# Nanobody mutations at the helical face of a RelE/ParE family toxin

Target, a type II toxin-antitoxin system RelE/ParE family toxin from Cytophagales: MALQIIWTDEAKEEFRQTVAYLLDAFGDEVTEKHTDKLYHTLETLSQMPFIGKRHAEVPAIRQQVVRPYTVVCYTVVEEFLVVVNLKDSRKGGR

Starting nanobody (VHH): QVQLVETGGGLVQTGGSLRLSCKASGRTSLLQATGWFRQAPGKERDFVAKIEVIPGDTTYADSVKGRFTISRDNASNMVYLLMNNLKPEDTAVYYCAAQKFSRSFVDFETSVNYWGQGTQVTVSS

The site comprises Trp7, on a strand of the target, and a helical surface running from Lys12 to Tyr39. It includes hydrophobic residues (Phe15, Val19, Ala20, Leu23), basic ones (Lys12, Arg16) and an acidic patch (Asp28, Glu29, Glu32, Asp36). Residues are numbered sequentially along each chain, without an antibody numbering scheme.

All structures and binding changes are computational predictions, not laboratory measurements. Each candidate is made from, and compared with, the parent sequence, meaning the best design up to that point. Mutations are always in the nanobody and come in pairs, so individual contributions can only be inferred.

## The three loops on the helical face

As a result of R27V/I54Y, affinity toward the target is predicted to fall. In the parent, CDR1 Arg27 forms a salt bridge with target Glu32, and CDR2 Ile54 lies against target Trp7, Phe15 and Tyr39. The candidate cannot be placed reliably, but valine cannot pair with an acid, and tyrosine may crowd the aromatic cluster.

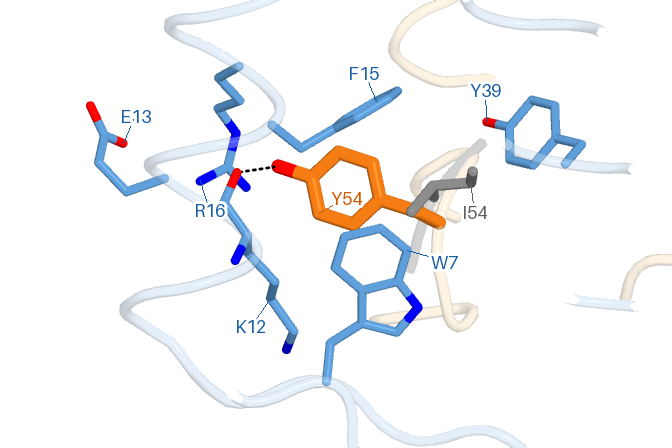
I54Y near target Trp7, Phe15 and Tyr39, with the old side chain in gray, the new one in orange and target residues in blue. Each close-up shows one of several predicted models, with close polar atoms joined by dashes; the text follows the consensus of the predictions, so the two can differ.

For D57S/F101L, the predicted binding outlook is strongly negative. CDR2 Asp57 normally pairs with target Lys12, while CDR3 Phe101 covers target Phe15, Arg16 and Val19. No dependable pose emerges; losing both a charge and a broad ring plausibly weakens two anchors at once.

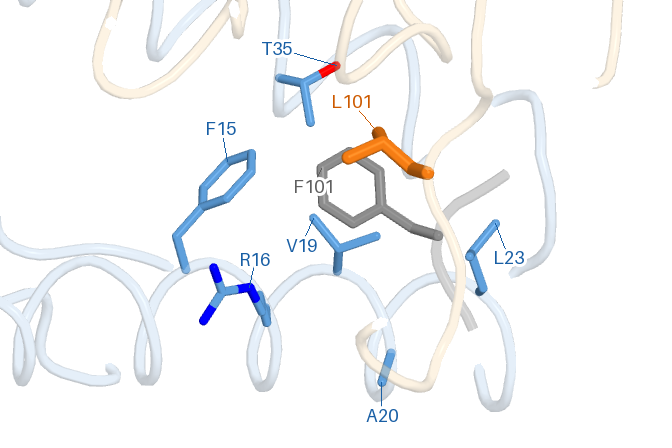
F101L beside target Phe15, Arg16 and Val19.

S29R/S102I is predicted to be unfavorable for binding. CDR1 Ser29 hydrogen-bonds to target Asp36 in the parent, and CDR3 Ser102 only grazes target Arg16, Ala20 and Leu23. The new placement is uncertain, though arginine may be too long for this spot despite its complementary charge.

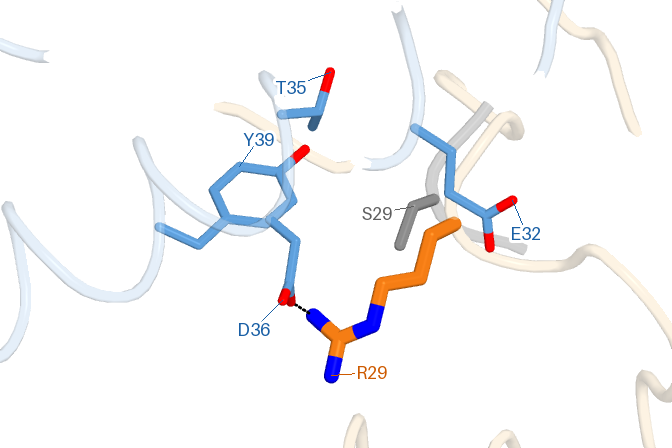
S29R near target Glu32, Thr35, Asp36 and Tyr39.

The R27G/L30P variant is expected to lose affinity. It gives up the Arg27 salt bridge and the CDR1 leucine that rests on target Asp28, Thr31 and Glu32. Its pose is unresolved, and glycine and proline could also reshape the loop.

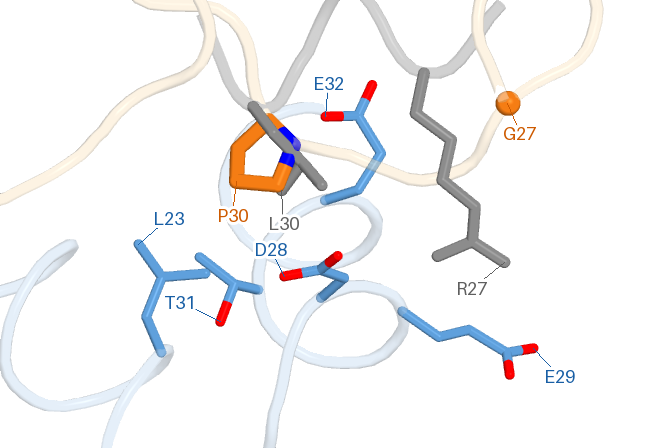
R27G/L30P facing target Asp28, Thr31 and Glu32.

With I54K/R103V, much of the predicted affinity is lost. Lysine brings a charge to the position facing the target's aromatic cluster, and valine shortens the CDR3 side chain that lies against target Asp24. Burying that charge would be costly, but there is no trustworthy pose to confirm this reading.

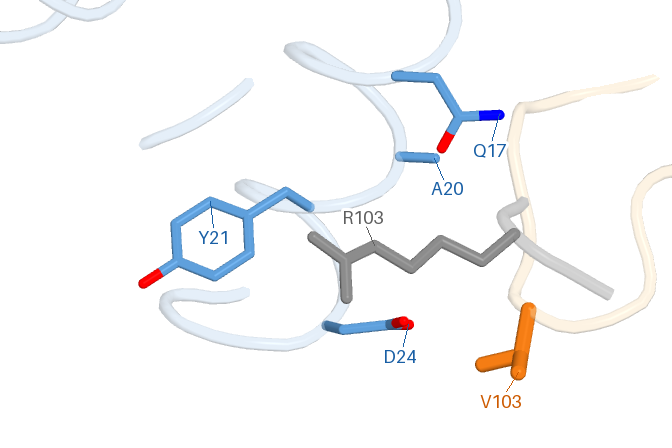
R103V, overlaid on the parent's pose, near target Ala20, Tyr21 and Asp24.

The modelled outlook for S29N/Q32N is negative. Both CDR1 positions stay polar, but the serine that bonds to target Asp36 is enlarged and the glutamine that brushes target Arg16 is shortened. With the pose again in doubt, the cause is unclear; position 29 may simply need a small residue.

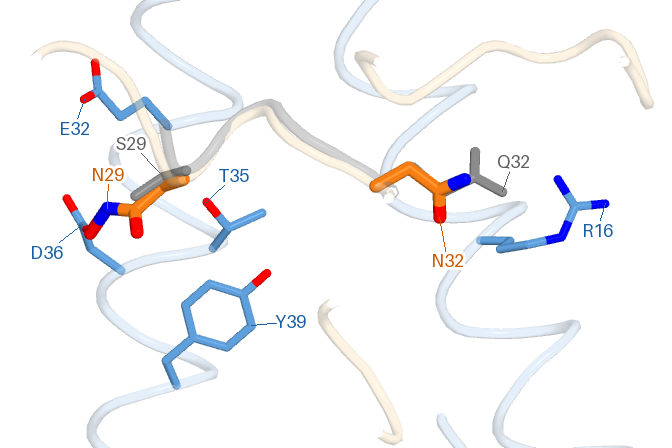
S29N/Q32N with target Arg16, Thr35 and Asp36.

## CDR3 along the Arg16 helix

R103L/F105R is predicted to be strongly favorable for binding, and becomes the parent sequence. Where Arg103 meets only target Asp24, leucine also reaches Ala20 and Tyr21, suggesting that this surface suits a nonpolar side chain longer than valine. Phe105 has no stable contact, whereas arginine forms a salt bridge with target Glu13 and lies against Arg16 despite their like charges. In CDR1, Arg27 adds contacts with target Asp28 and Glu29, and Leu30 with target Leu23.

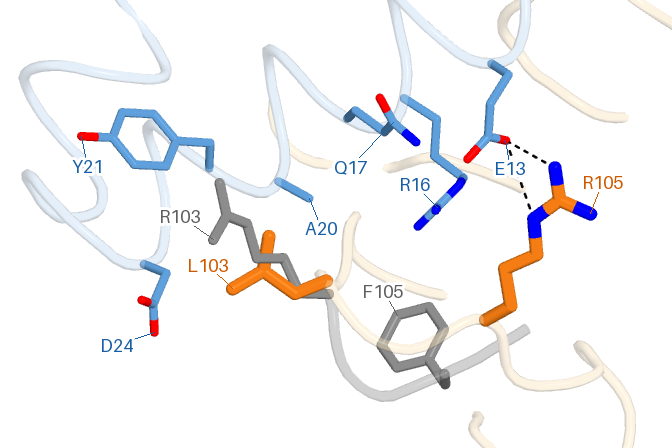
R103L/F105R along target Glu13, Arg16, Ala20, Tyr21 and Asp24.

The R27A/F101T variant is expected to lose affinity sharply. Ala27 still touches target Glu32, but without the salt bridge or the contacts with Asp28 and Glu29. Thr101 keeps target Arg16, Val19 and Ala20 but misses Phe15, consistent with a need for a ring here. New hydrogen bonds from nanobody Ser29 and the Leu103 backbone evidently do not compensate.

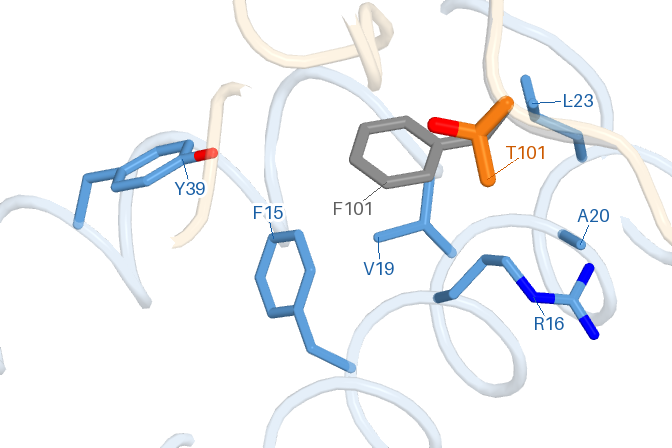
F101T beside target Phe15, Arg16, Val19 and Ala20.

## CDR1 and the acidic patch

As a result of R27K/I54M, computed affinity declines. Lysine preserves the charge, yet only lies against target Glu32, without a salt bridge or contact with Asp28 and Glu29. Arginine's broad guanidinium group may span this patch better. Met54 retains target Trp7 and Phe15 but not Tyr39, and its flexibility could carry a cost.

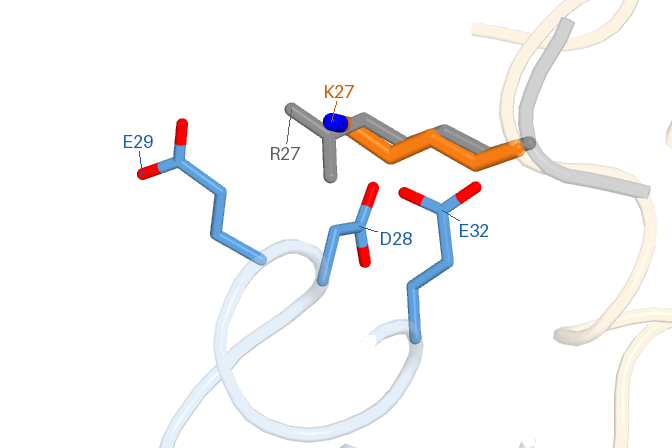
R27K facing target Asp28, Glu29 and Glu32.

For R27H/R105W, the predicted outlook is negative. His27 touches target Asp28 and hydrogen-bonds to Glu32, as does the backbone of nanobody Thr28, but the salt bridge is gone. Trp105 forfeits the pairing with target Glu13 and scarcely reaches Arg16. Neutral rings seem poor substitutes for these arginines.

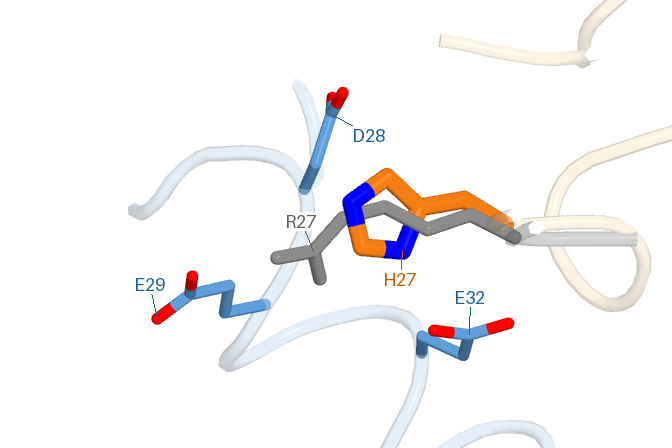
R27H facing target Asp28, Glu29 and Glu32.

L30W/P55F is modelled as unfavorable for binding. Trp30 trades target Asp28 for Val19 and Thr35, and in CDR2, Phe55 adds target Phe15 to proline's contacts with Trp7 and Lys12. The nanobody shifts, gaining a salt bridge from its Glu52 to target Arg16 while Arg27 loses its packing against the acidic patch. The extra bulk appears to displace useful contacts.

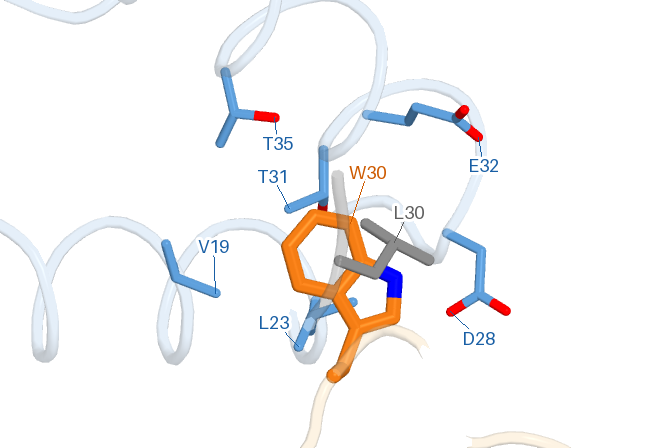
L30W among target Val19, Leu23, Thr31, Glu32 and Thr35.

## CDR1 and CDR3 around Arg16 and Asp28

The Q32E/F101Y variant is expected to gain affinity, and is carried forward as the parent. The contacts do not explain the gain: nanobody residue 32 still lies against target Arg16, and residue 101 still covers Phe15, Arg16, Val19 and Ala20. Glutamate may complement the charge of Arg16, although no salt bridge is seen, and tyrosine preserves the ring.

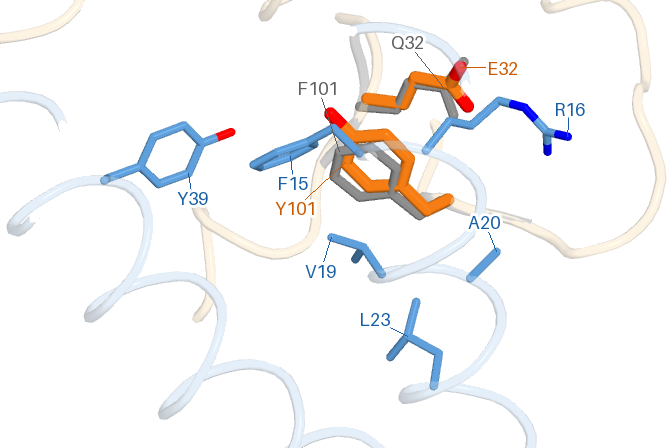
Q32E/F101Y around target Phe15, Arg16, Val19 and Ala20.

With K100T/S102T, predicted affinity drops. CDR3 Lys100 lies along target Leu23 and forms a salt bridge with Asp28, while threonine makes no lasting contact. Thr102 keeps serine's backbone hydrogen bond to target Arg16, so the missing lysine is the likelier cause. A new contact between nanobody Val53 and target Tyr39 does not offset it.

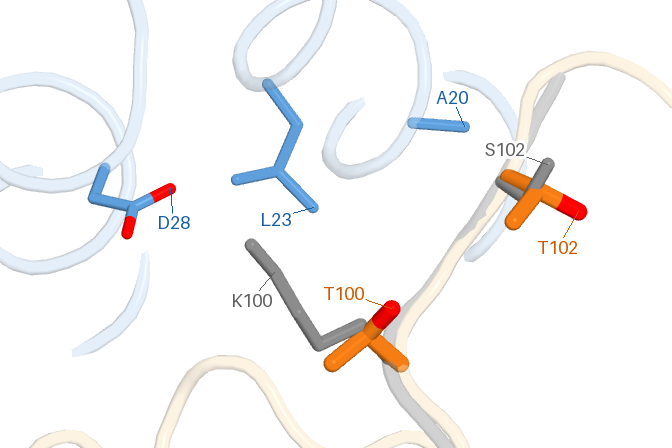
K100T/S102T near target Ala20, Leu23 and Asp28.

The computed outlook for R27Y/S102F is negative. Tyr27 covers the same target residues as arginine, Asp28, Glu29 and Glu32, but forms no salt bridge. Phe102 retains the backbone bond to target Arg16 and adds no contact of its own. Although nanobody Ser29 and Leu103 gain backbone hydrogen bonds, covering the acids without pairing with them seems insufficient.

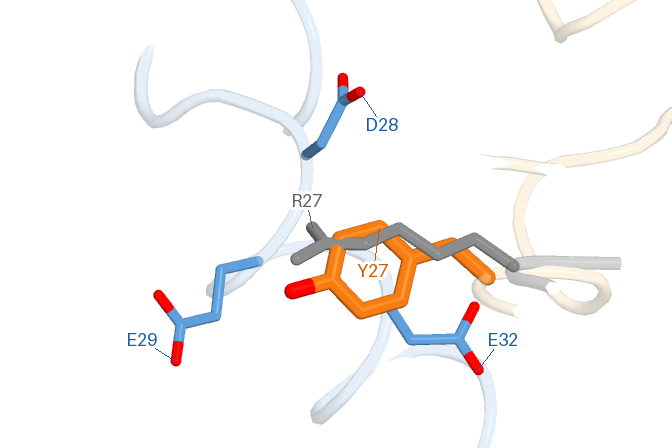
R27Y against target Asp28, Glu29 and Glu32.

## CDR2 beside Trp7 and Lys12

I54V/P55G is predicted to be favorable for binding, and both mutations enter the parent sequence. Val54 keeps target Trp7 and Phe15 and exchanges Tyr39 for Lys12, so the Tyr39 contact appears dispensable. Pro55 rests on target Lys12, whereas glycine only skims Trp7 and Lys12. A smaller, more flexible loop tip may let valine settle in.

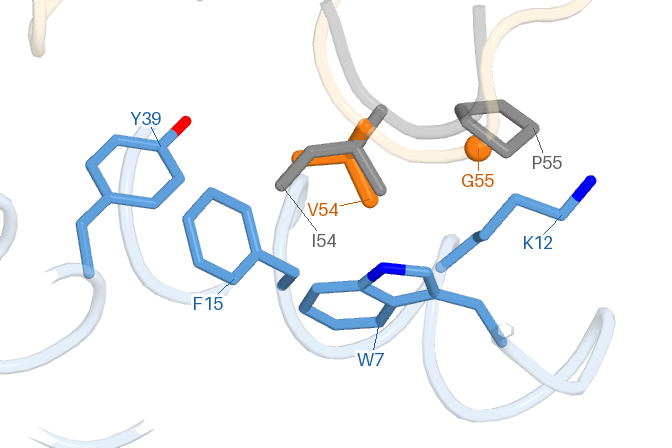
I54V/P55G beside target Trp7, Lys12, Phe15 and Tyr39.

The G55Y/R105W variant is expected to lose a great deal of affinity. Tyr55 lies against target Trp7 and Lys12 and hydrogen-bonds to the Lys12 backbone, but nanobody Val54 loses its contact with that lysine. Arg105, which in this parent meets target Arg16 without pairing with Glu13, gives way to a tryptophan with no persistent contact. Crowding in CDR2 and the lost CDR3 contact may both contribute.

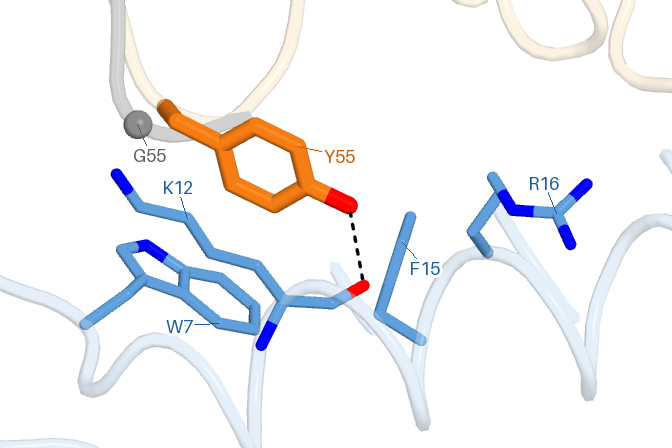
G55Y near target Trp7, Lys12, Phe15 and Arg16.

## The interface as a whole

The best design carries Q32E/I54V/P55G/F101Y/R103L/F105R. It is predicted to bind far better than the starting nanobody, and its interface is modelled with confidence.

Final nanobody: QVQLVETGGGLVQTGGSLRLSCKASGRTSLLEATGWFRQAPGKERDFVAKIEVVGGDTTYADSVKGRFTISRDNASNMVYLLMNNLKPEDTAVYYCAAQKYSLSRVDFETSVNYWGQGTQVTVSS

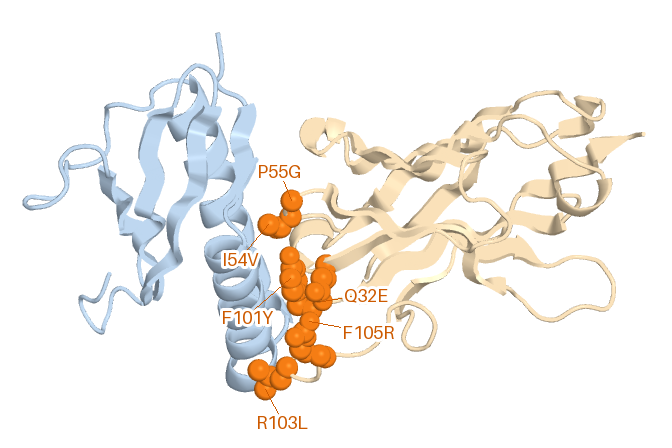
The final complex, with the target in pale blue, the nanobody in pale orange and side chains that differ from the start as orange spheres.

The predictions favor a hydrophobic center flanked by charge pairs. At the center, the nanobody does best with an aromatic ring at 101 over target Phe15 to Ala20, leucine at 103 on Ala20 and Asp24, leucine at 30 on Leu23 and Thr31, and a compact aliphatic residue at 54, next to Gly55, against Trp7 and Phe15.

Around it, nanobody Arg27, Lys100 and Asp57 pair with target Glu32, Asp28 and Lys12, respectively. Nanobody Ser29 hydrogen-bonds to target Thr35 and Asp36, while nanobody Glu32, Arg105 and the Ser102 backbone gather around target Arg16.

With the caveat that no mutation is tested alone, the predictions argue against replacing Arg27, even with lysine, breaking the other two salt bridges, or removing the ring at 101. They also disfavor larger side chains at 29, 30, 55 and 102, long or bulky ones at 54, and tryptophan at 105, even where the added bulk touches more of the target.